# Nanobody edits against a bacterial thioesterase domain-containing protein

Target sequence: MGFRAPIRVCFGDIDNAGIVYYPRVMHYFHLAMEEFFGSELKIDYAEVIHRRKVSLPTVHLESDFRRRLAYGDRIDMEVTVRRIGRTSITWGYRGYRLREREELAVEGHNVTVCVNNDTFEKMEVPEWLRKTLLPYLREPLEK

Starting nanobody, numbered sequentially along the chain: EVQLVESGGGLVQAGGSLRLSCVASGIIVGLSMMAWYRQPPGNERDWVATISYKTIAYADSVKGRFTVSRDNAKNTLYLQMNSLEPEDTATYYCWDGEMNIWGQGTLVTVSS

All structures and effects on binding described here were computed, and none was measured.

## Valine in place of Ile28, phenylalanine in place of Asn100

The candidate underperformed its parent, the starting nanobody, in silico. Ile28 in CDR1 had no stable target contact, while Asn100 in CDR3 rested on target Pro57. The candidate could not be placed reliably, so the loss went unexplained.

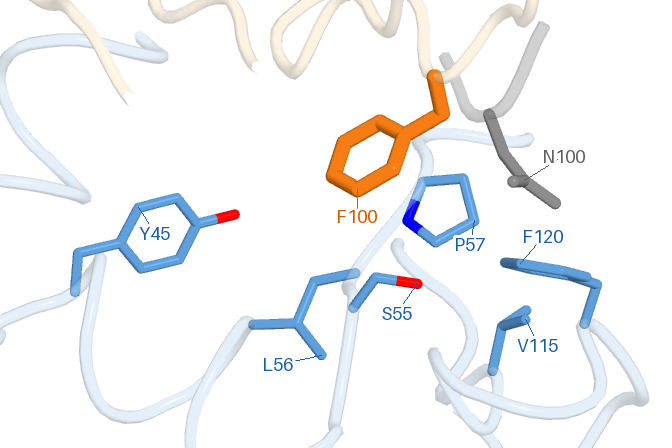
Phenylalanine in place of Asn100 near target Pro57 and Phe120, with the old side chain gray, the new orange and target residues blue. Here and below, any dashes link polar atoms that lie close in one sampled model; only those that persist from model to model count as bonds in the text.

## Lysine in place of Ile28, histidine in place of Ser32

This pair gave a poorer predicted binder with no dependable pose. Of the two original CDR1 residues, only Ser32 grazed the target, at His27, so lost contacts offered little explanation.

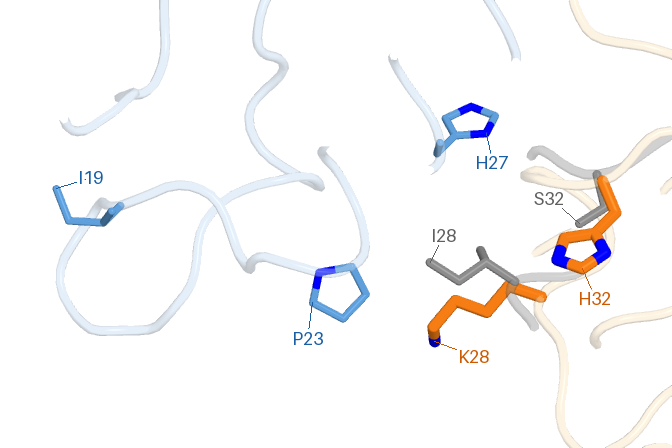
Lysine and histidine at binder positions 28 and 32, near target Pro23 and His27.

## Valine in place of Thr50, proline in place of Glu98

These edits were predicted to destabilize the complex. Thr50 in CDR2 had hydrogen-bonded to target His50, and Glu98 in CDR3 to target His27 and, backbone to backbone, Thr58. Valine lacks a hydroxyl and proline a backbone NH, so those bonds may have suffered, though the new pose was uncertain.

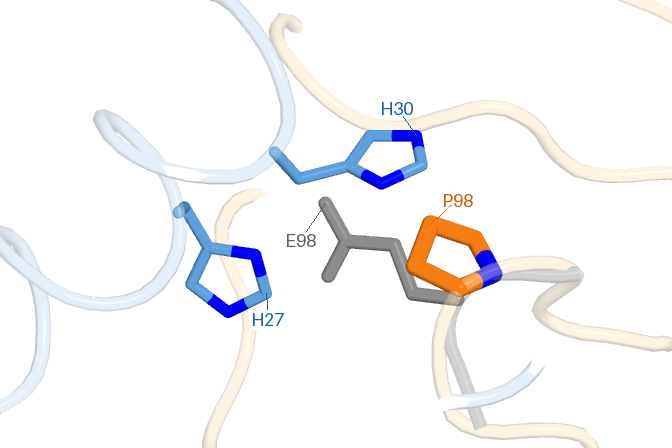
Proline in place of Glu98, near target His27 and His30.

## Aspartate in place of Leu31, glycine in place of Asn100

The candidate underperformed in silico. Binder Leu31 had packed against target His27, and binder Asn100 against target Pro57. No reliable pose emerged, but a short charged side chain and a missing one plausibly covered those rings less well.

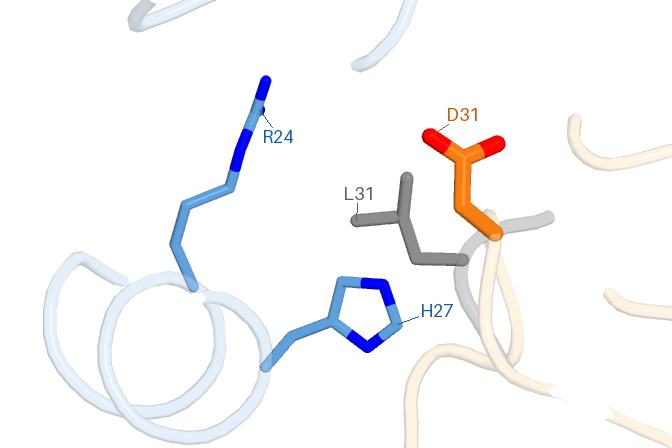
Aspartate in place of binder Leu31, overlaid on the parent's pose near target Arg24 and His27.

## Arginine in place of Ser32, methionine in place of Tyr53

A poorer predicted binder resulted, its position unresolved. Tyr53 in CDR2 had lain against target Leu31. Losing that ring, or adding a long side chain beside target His27, could have been responsible.

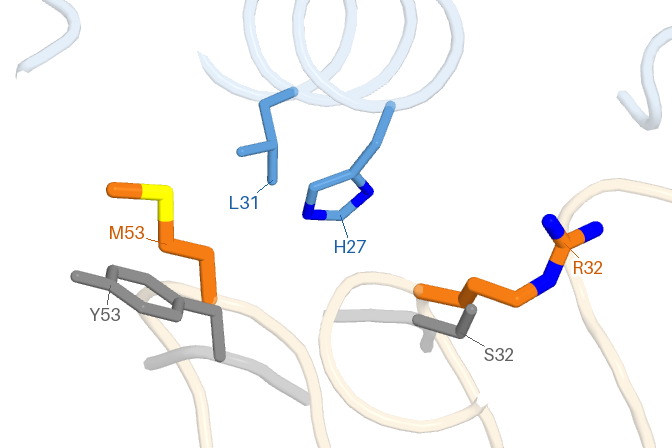
Arginine and methionine at binder positions 32 and 53, near target His27 and Leu31.

## Histidine in place of Trp95, tryptophan in place of Met99

Together these CDR3 edits were predicted to destabilize the complex. Trp95 had covered target Ile49 and Ser55, while Met99 only brushed target Pro57 and Thr58. Smaller, more polar histidine may have suited Ile49 less, but no trustworthy pose confirmed this.

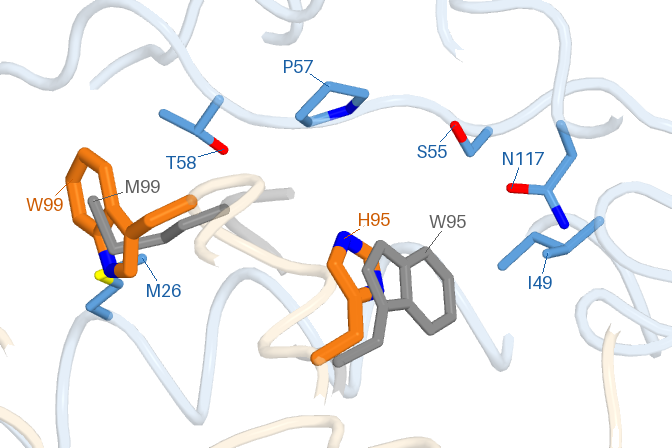
Histidine and tryptophan at binder positions 95 and 99, near target Ile49 and Pro57.

## Leucine in place of Tyr53, histidine in place of Trp95, alanine in place of Gly97

This candidate underperformed in silico and lacked a clear pose. It gave up large aromatic rings at target Leu31 and Ile49. A methyl group added where Gly97 had skimmed target His30 and Pro57 apparently did not compensate.

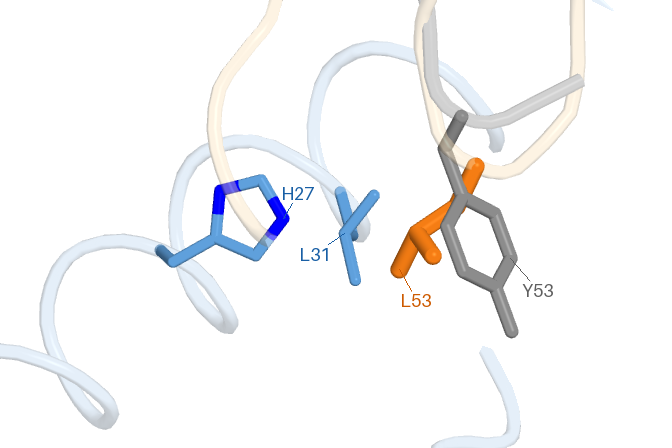
Leucine in place of Tyr53, near target His27 and Leu31.

## Serine in place of Trp95, methionine in place of Gly97, phenylalanine in place of Asn100

The combination was a poorer predicted binder. It removed bulk beside target Ile49 and added it near target Pro57, but with three edits and no settled pose, no single cause could be assigned.

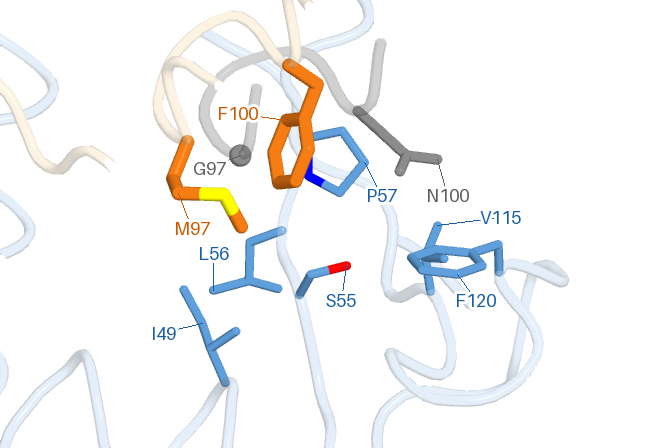
Methionine and phenylalanine at binder positions 97 and 100, near target Ile49, Pro57 and Phe120.

## Tryptophan in place of Leu31, aspartate in place of Ser32

The starting nanobody outperformed this candidate in silico and remained the parent. Both replaced residues had bordered target His27. Extra bulk or negative charge may have fitted badly there, although the new contacts could not be established.

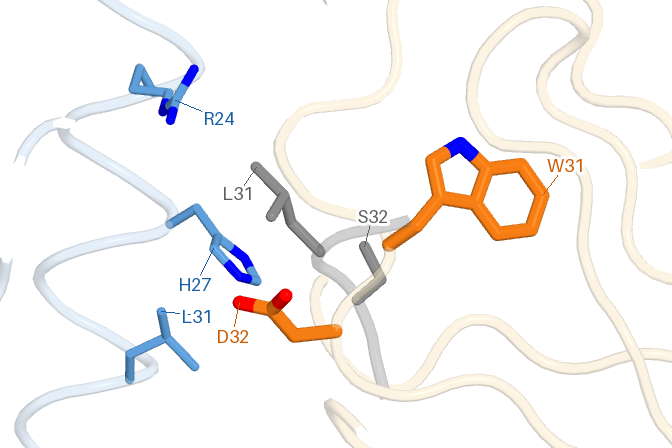
Tryptophan and aspartate at binder positions 31 and 32, overlaid on the parent's pose near target His27.

## Arginine in place of Gly30, valine in place of Gly97, phenylalanine in place of Glu98

This candidate was a far better predicted binder and became the parent. Where Gly30 had made no lasting contact, Arg30 packed against target Cys10 and formed a salt bridge with target Asp13. Val97 reached target Ile49.

Phe98 gave up glutamate's hydrogen bond to target His27, kept the backbone bond to target Thr58, and settled against target His30, Met33 and Tyr45. A negative charge beside target Glu34 thus disappeared, probably relieving repulsion, and Glu34 gained a hydrogen bond from binder Ser52. Any of the three edits could have contributed.

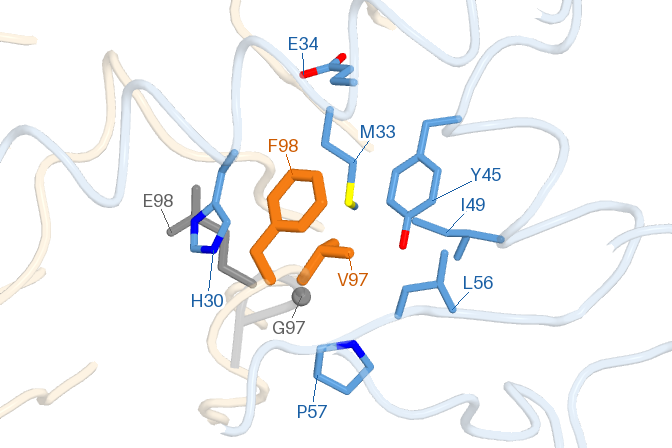
Valine and phenylalanine at binder positions 97 and 98, near target His30, Met33, Tyr45 and Ile49.

## Valine in place of Ile28, histidine in place of Tyr53

The pair outperformed the parent in silico and was carried forward. Ile28 had by now come to lie against target Arg24 and His27, with a backbone hydrogen bond to the latter, and valine preserved all this. His53 only grazed target Leu31 and Glu34, losing tyrosine's hydrogen bond to target Glu35. These contacts did not explain the gain.

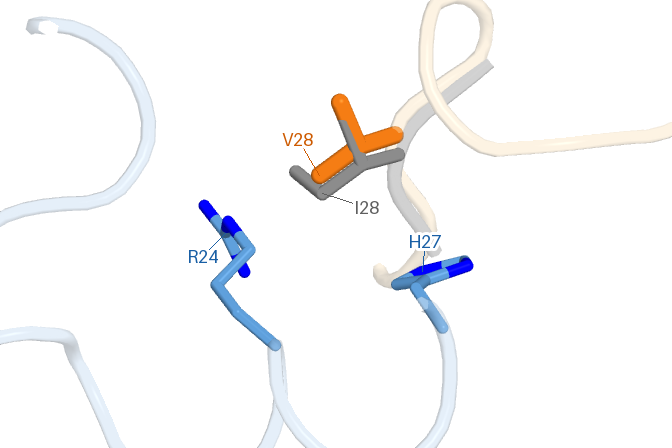
Valine in place of Ile28, near target Arg24 and His27.

## Lysine in place of Leu31, glycine in place of His53

These edits were predicted to destabilize the complex greatly, and no credible pose remained. Binder Leu31 had nestled against target His27 and Leu31, where a charge may have been costly to bury. Glycine could also have loosened CDR2.

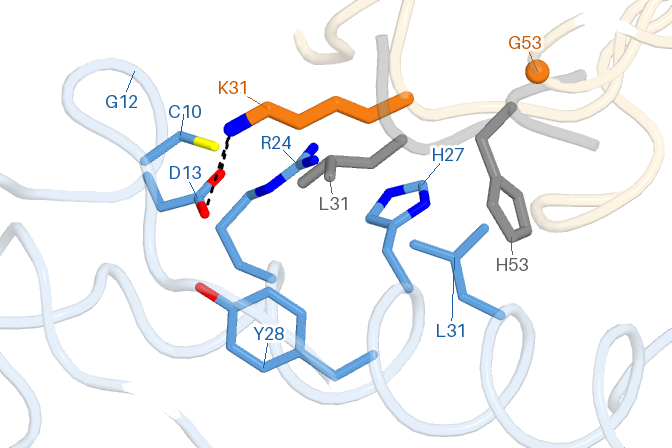
Lysine and glycine at binder positions 31 and 53, near target His27 and Leu31.

## Valine in place of Arg30, threonine in place of Val97

The candidate underperformed in silico. Val30 lost arginine's contacts with target Cys10 and Asp13, whereas Thr97 still met target Ile49. The missing salt bridge was a plausible cause, though hydrogen bonds to target Glu34 and Asn117 also disappeared.

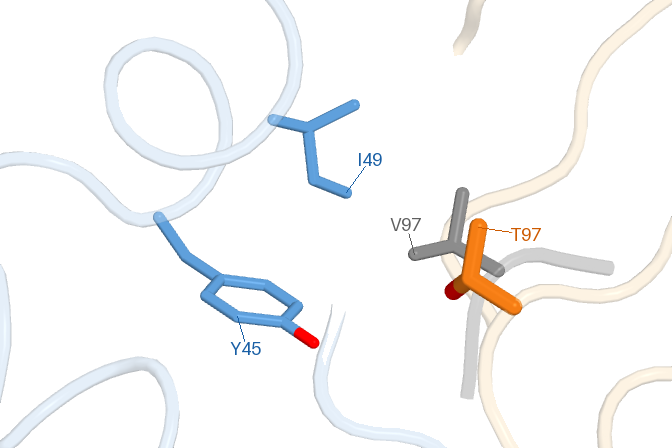
Threonine in place of Val97, near target Tyr45 and Ile49.

## Aspartate in place of Val28, tryptophan in place of Leu31, tyrosine in place of Lys54

The result was a far poorer predicted binder that could not be positioned with confidence. Both CDR1 edits replaced aliphatic side chains lying on target His27, and tyrosine could not reproduce the salt bridge from binder Lys54 to target Glu35. Either disruption might have mattered.

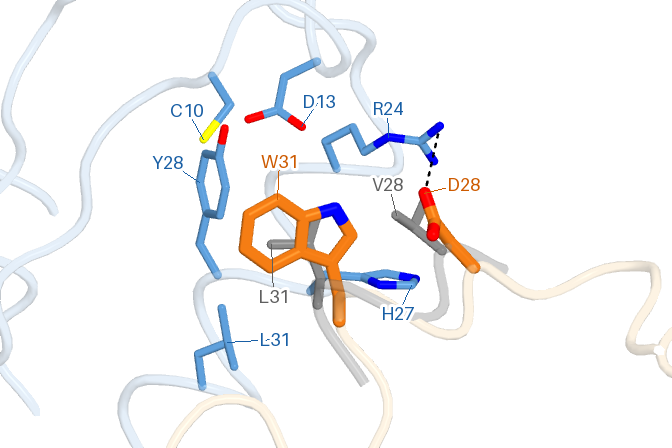
Aspartate and tryptophan at binder positions 28 and 31, near target Arg24 and His27.

## Tyrosine in place of Val97, threonine in place of Phe98

In silico, this candidate underperformed by a wide margin. Its pose was undetermined, but tyrosine may have crowded target Ile49, while threonine was probably too small to span target His30, Met33 and Tyr45.

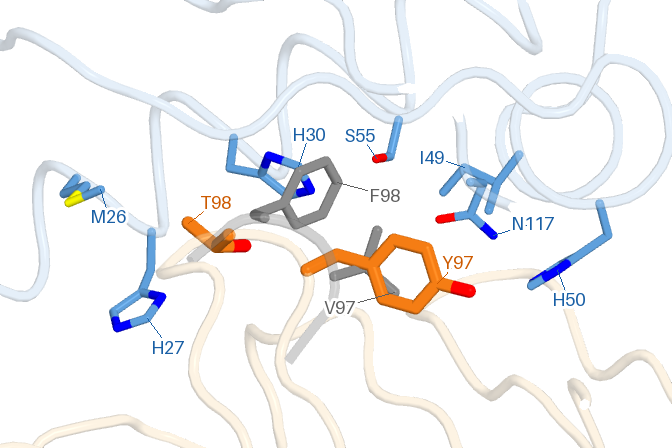
Tyrosine and threonine at binder positions 97 and 98, near target His30 and Ile49.

## Leucine in place of Met99, phenylalanine in place of Asn100

These edits were predicted to stabilize the complex and were kept. Leu99, like methionine, touched target Met26. Phe100 extended asparagine's contact with target Pro57 to Ser55, Val115 and Phe120, suggesting better coverage of a largely hydrophobic patch. Phe100 had also appeared in two unsuccessful candidates, so any benefit seemingly depended on the accompanying residues.

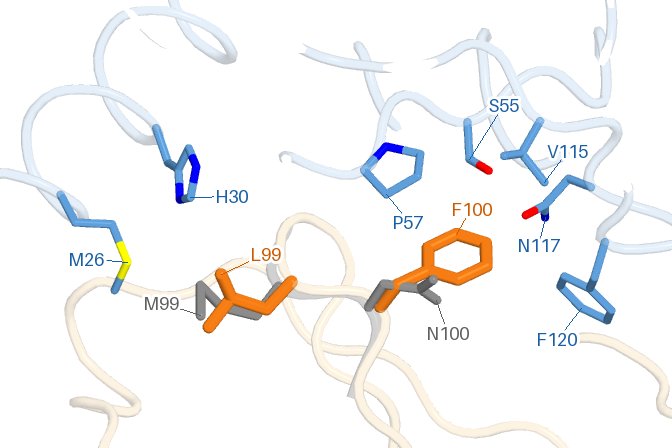
Leucine and phenylalanine at binder positions 99 and 100, near target Met26, Pro57, Val115 and Phe120.

## Alanine in place of Ser52, tryptophan in place of Phe98

This was a poorer predicted binder than the new parent. Trp98 reached the same target residues as phenylalanine despite its size, while Ala52 lost the hydrogen bond to target Glu34. That missing hydroxyl may have mattered, but neither edit was tried alone.

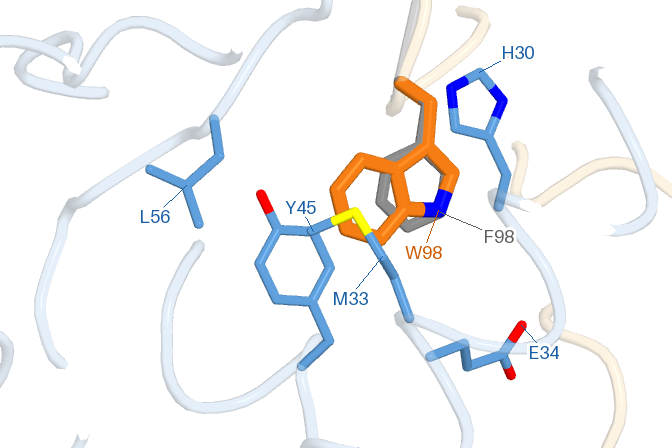
Tryptophan in place of Phe98, near target His30, Met33 and Tyr45.

## Tryptophan in place of Arg30, arginine in place of Thr55

The pair was predicted to destabilize the complex severely. Trp30 lay against target Cys10 and Gly12 but forfeited the salt bridge to target Asp13, and binder Ile27 and Val28 lost hold of target His27. Arg55 turned a glancing contact with target Asp44 into a salt bridge, apparently too little to offset the CDR1 losses.

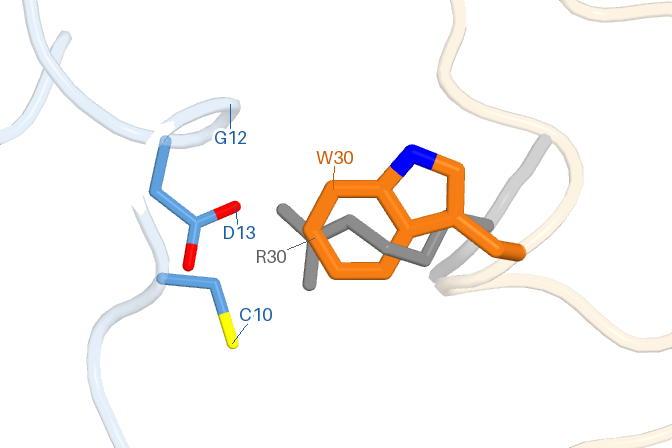
Tryptophan in place of Arg30, near target Cys10, Gly12 and Asp13.

## The final design and what the predictions favored

Best design overall: EVQLVESGGGLVQAGGSLRLSCVASGIVVRLSMMAWYRQPPGNERDWVATISHKTIAYADSVKGRFTVSRDNAKNTLYLQMNSLEPEDTATYYCWDVFLFIWGQGTLVTVSS

Carrying Val28, Arg30, His53, Val97, Phe98, Leu99 and Phe100, it far outperformed the starting nanobody in silico. Its interface was modelled with confidence, and in this complex His53 hydrogen-bonded to target Glu34 and Glu35.

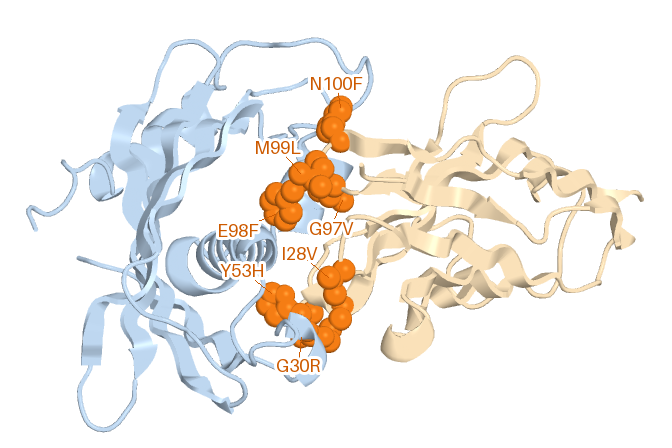
The final complex, with the target pale blue, the binder pale orange and edited side chains as orange spheres.

The predictions favored a hydrophobic CDR3: a compact side chain at 97 against target Ile49, phenylalanine at 98 against target His30, Met33 and Tyr45, an aliphatic residue at 99 by target Met26, and a ring at 100 over target Pro57, Val115 and Phe120. In CDR1, they favored aliphatic residues at 28 and 31 around target His27, and arginine at 30 for target Asp13. CDR2 suited hydrogen-bond donors at 52 and 53 and lysine at 54, facing target Glu34 and Glu35. The unedited framework aromatics Tyr37, Trp47 and Trp102 covered target His50 and Phe120.

Because edits always came in groups, the warnings were tentative. The predictions disfavored charge or extra bulk at binder position 31, an acidic or small residue at 98, shrinking Trp95, and removing the partners of target Asp13, Glu34 or Glu35.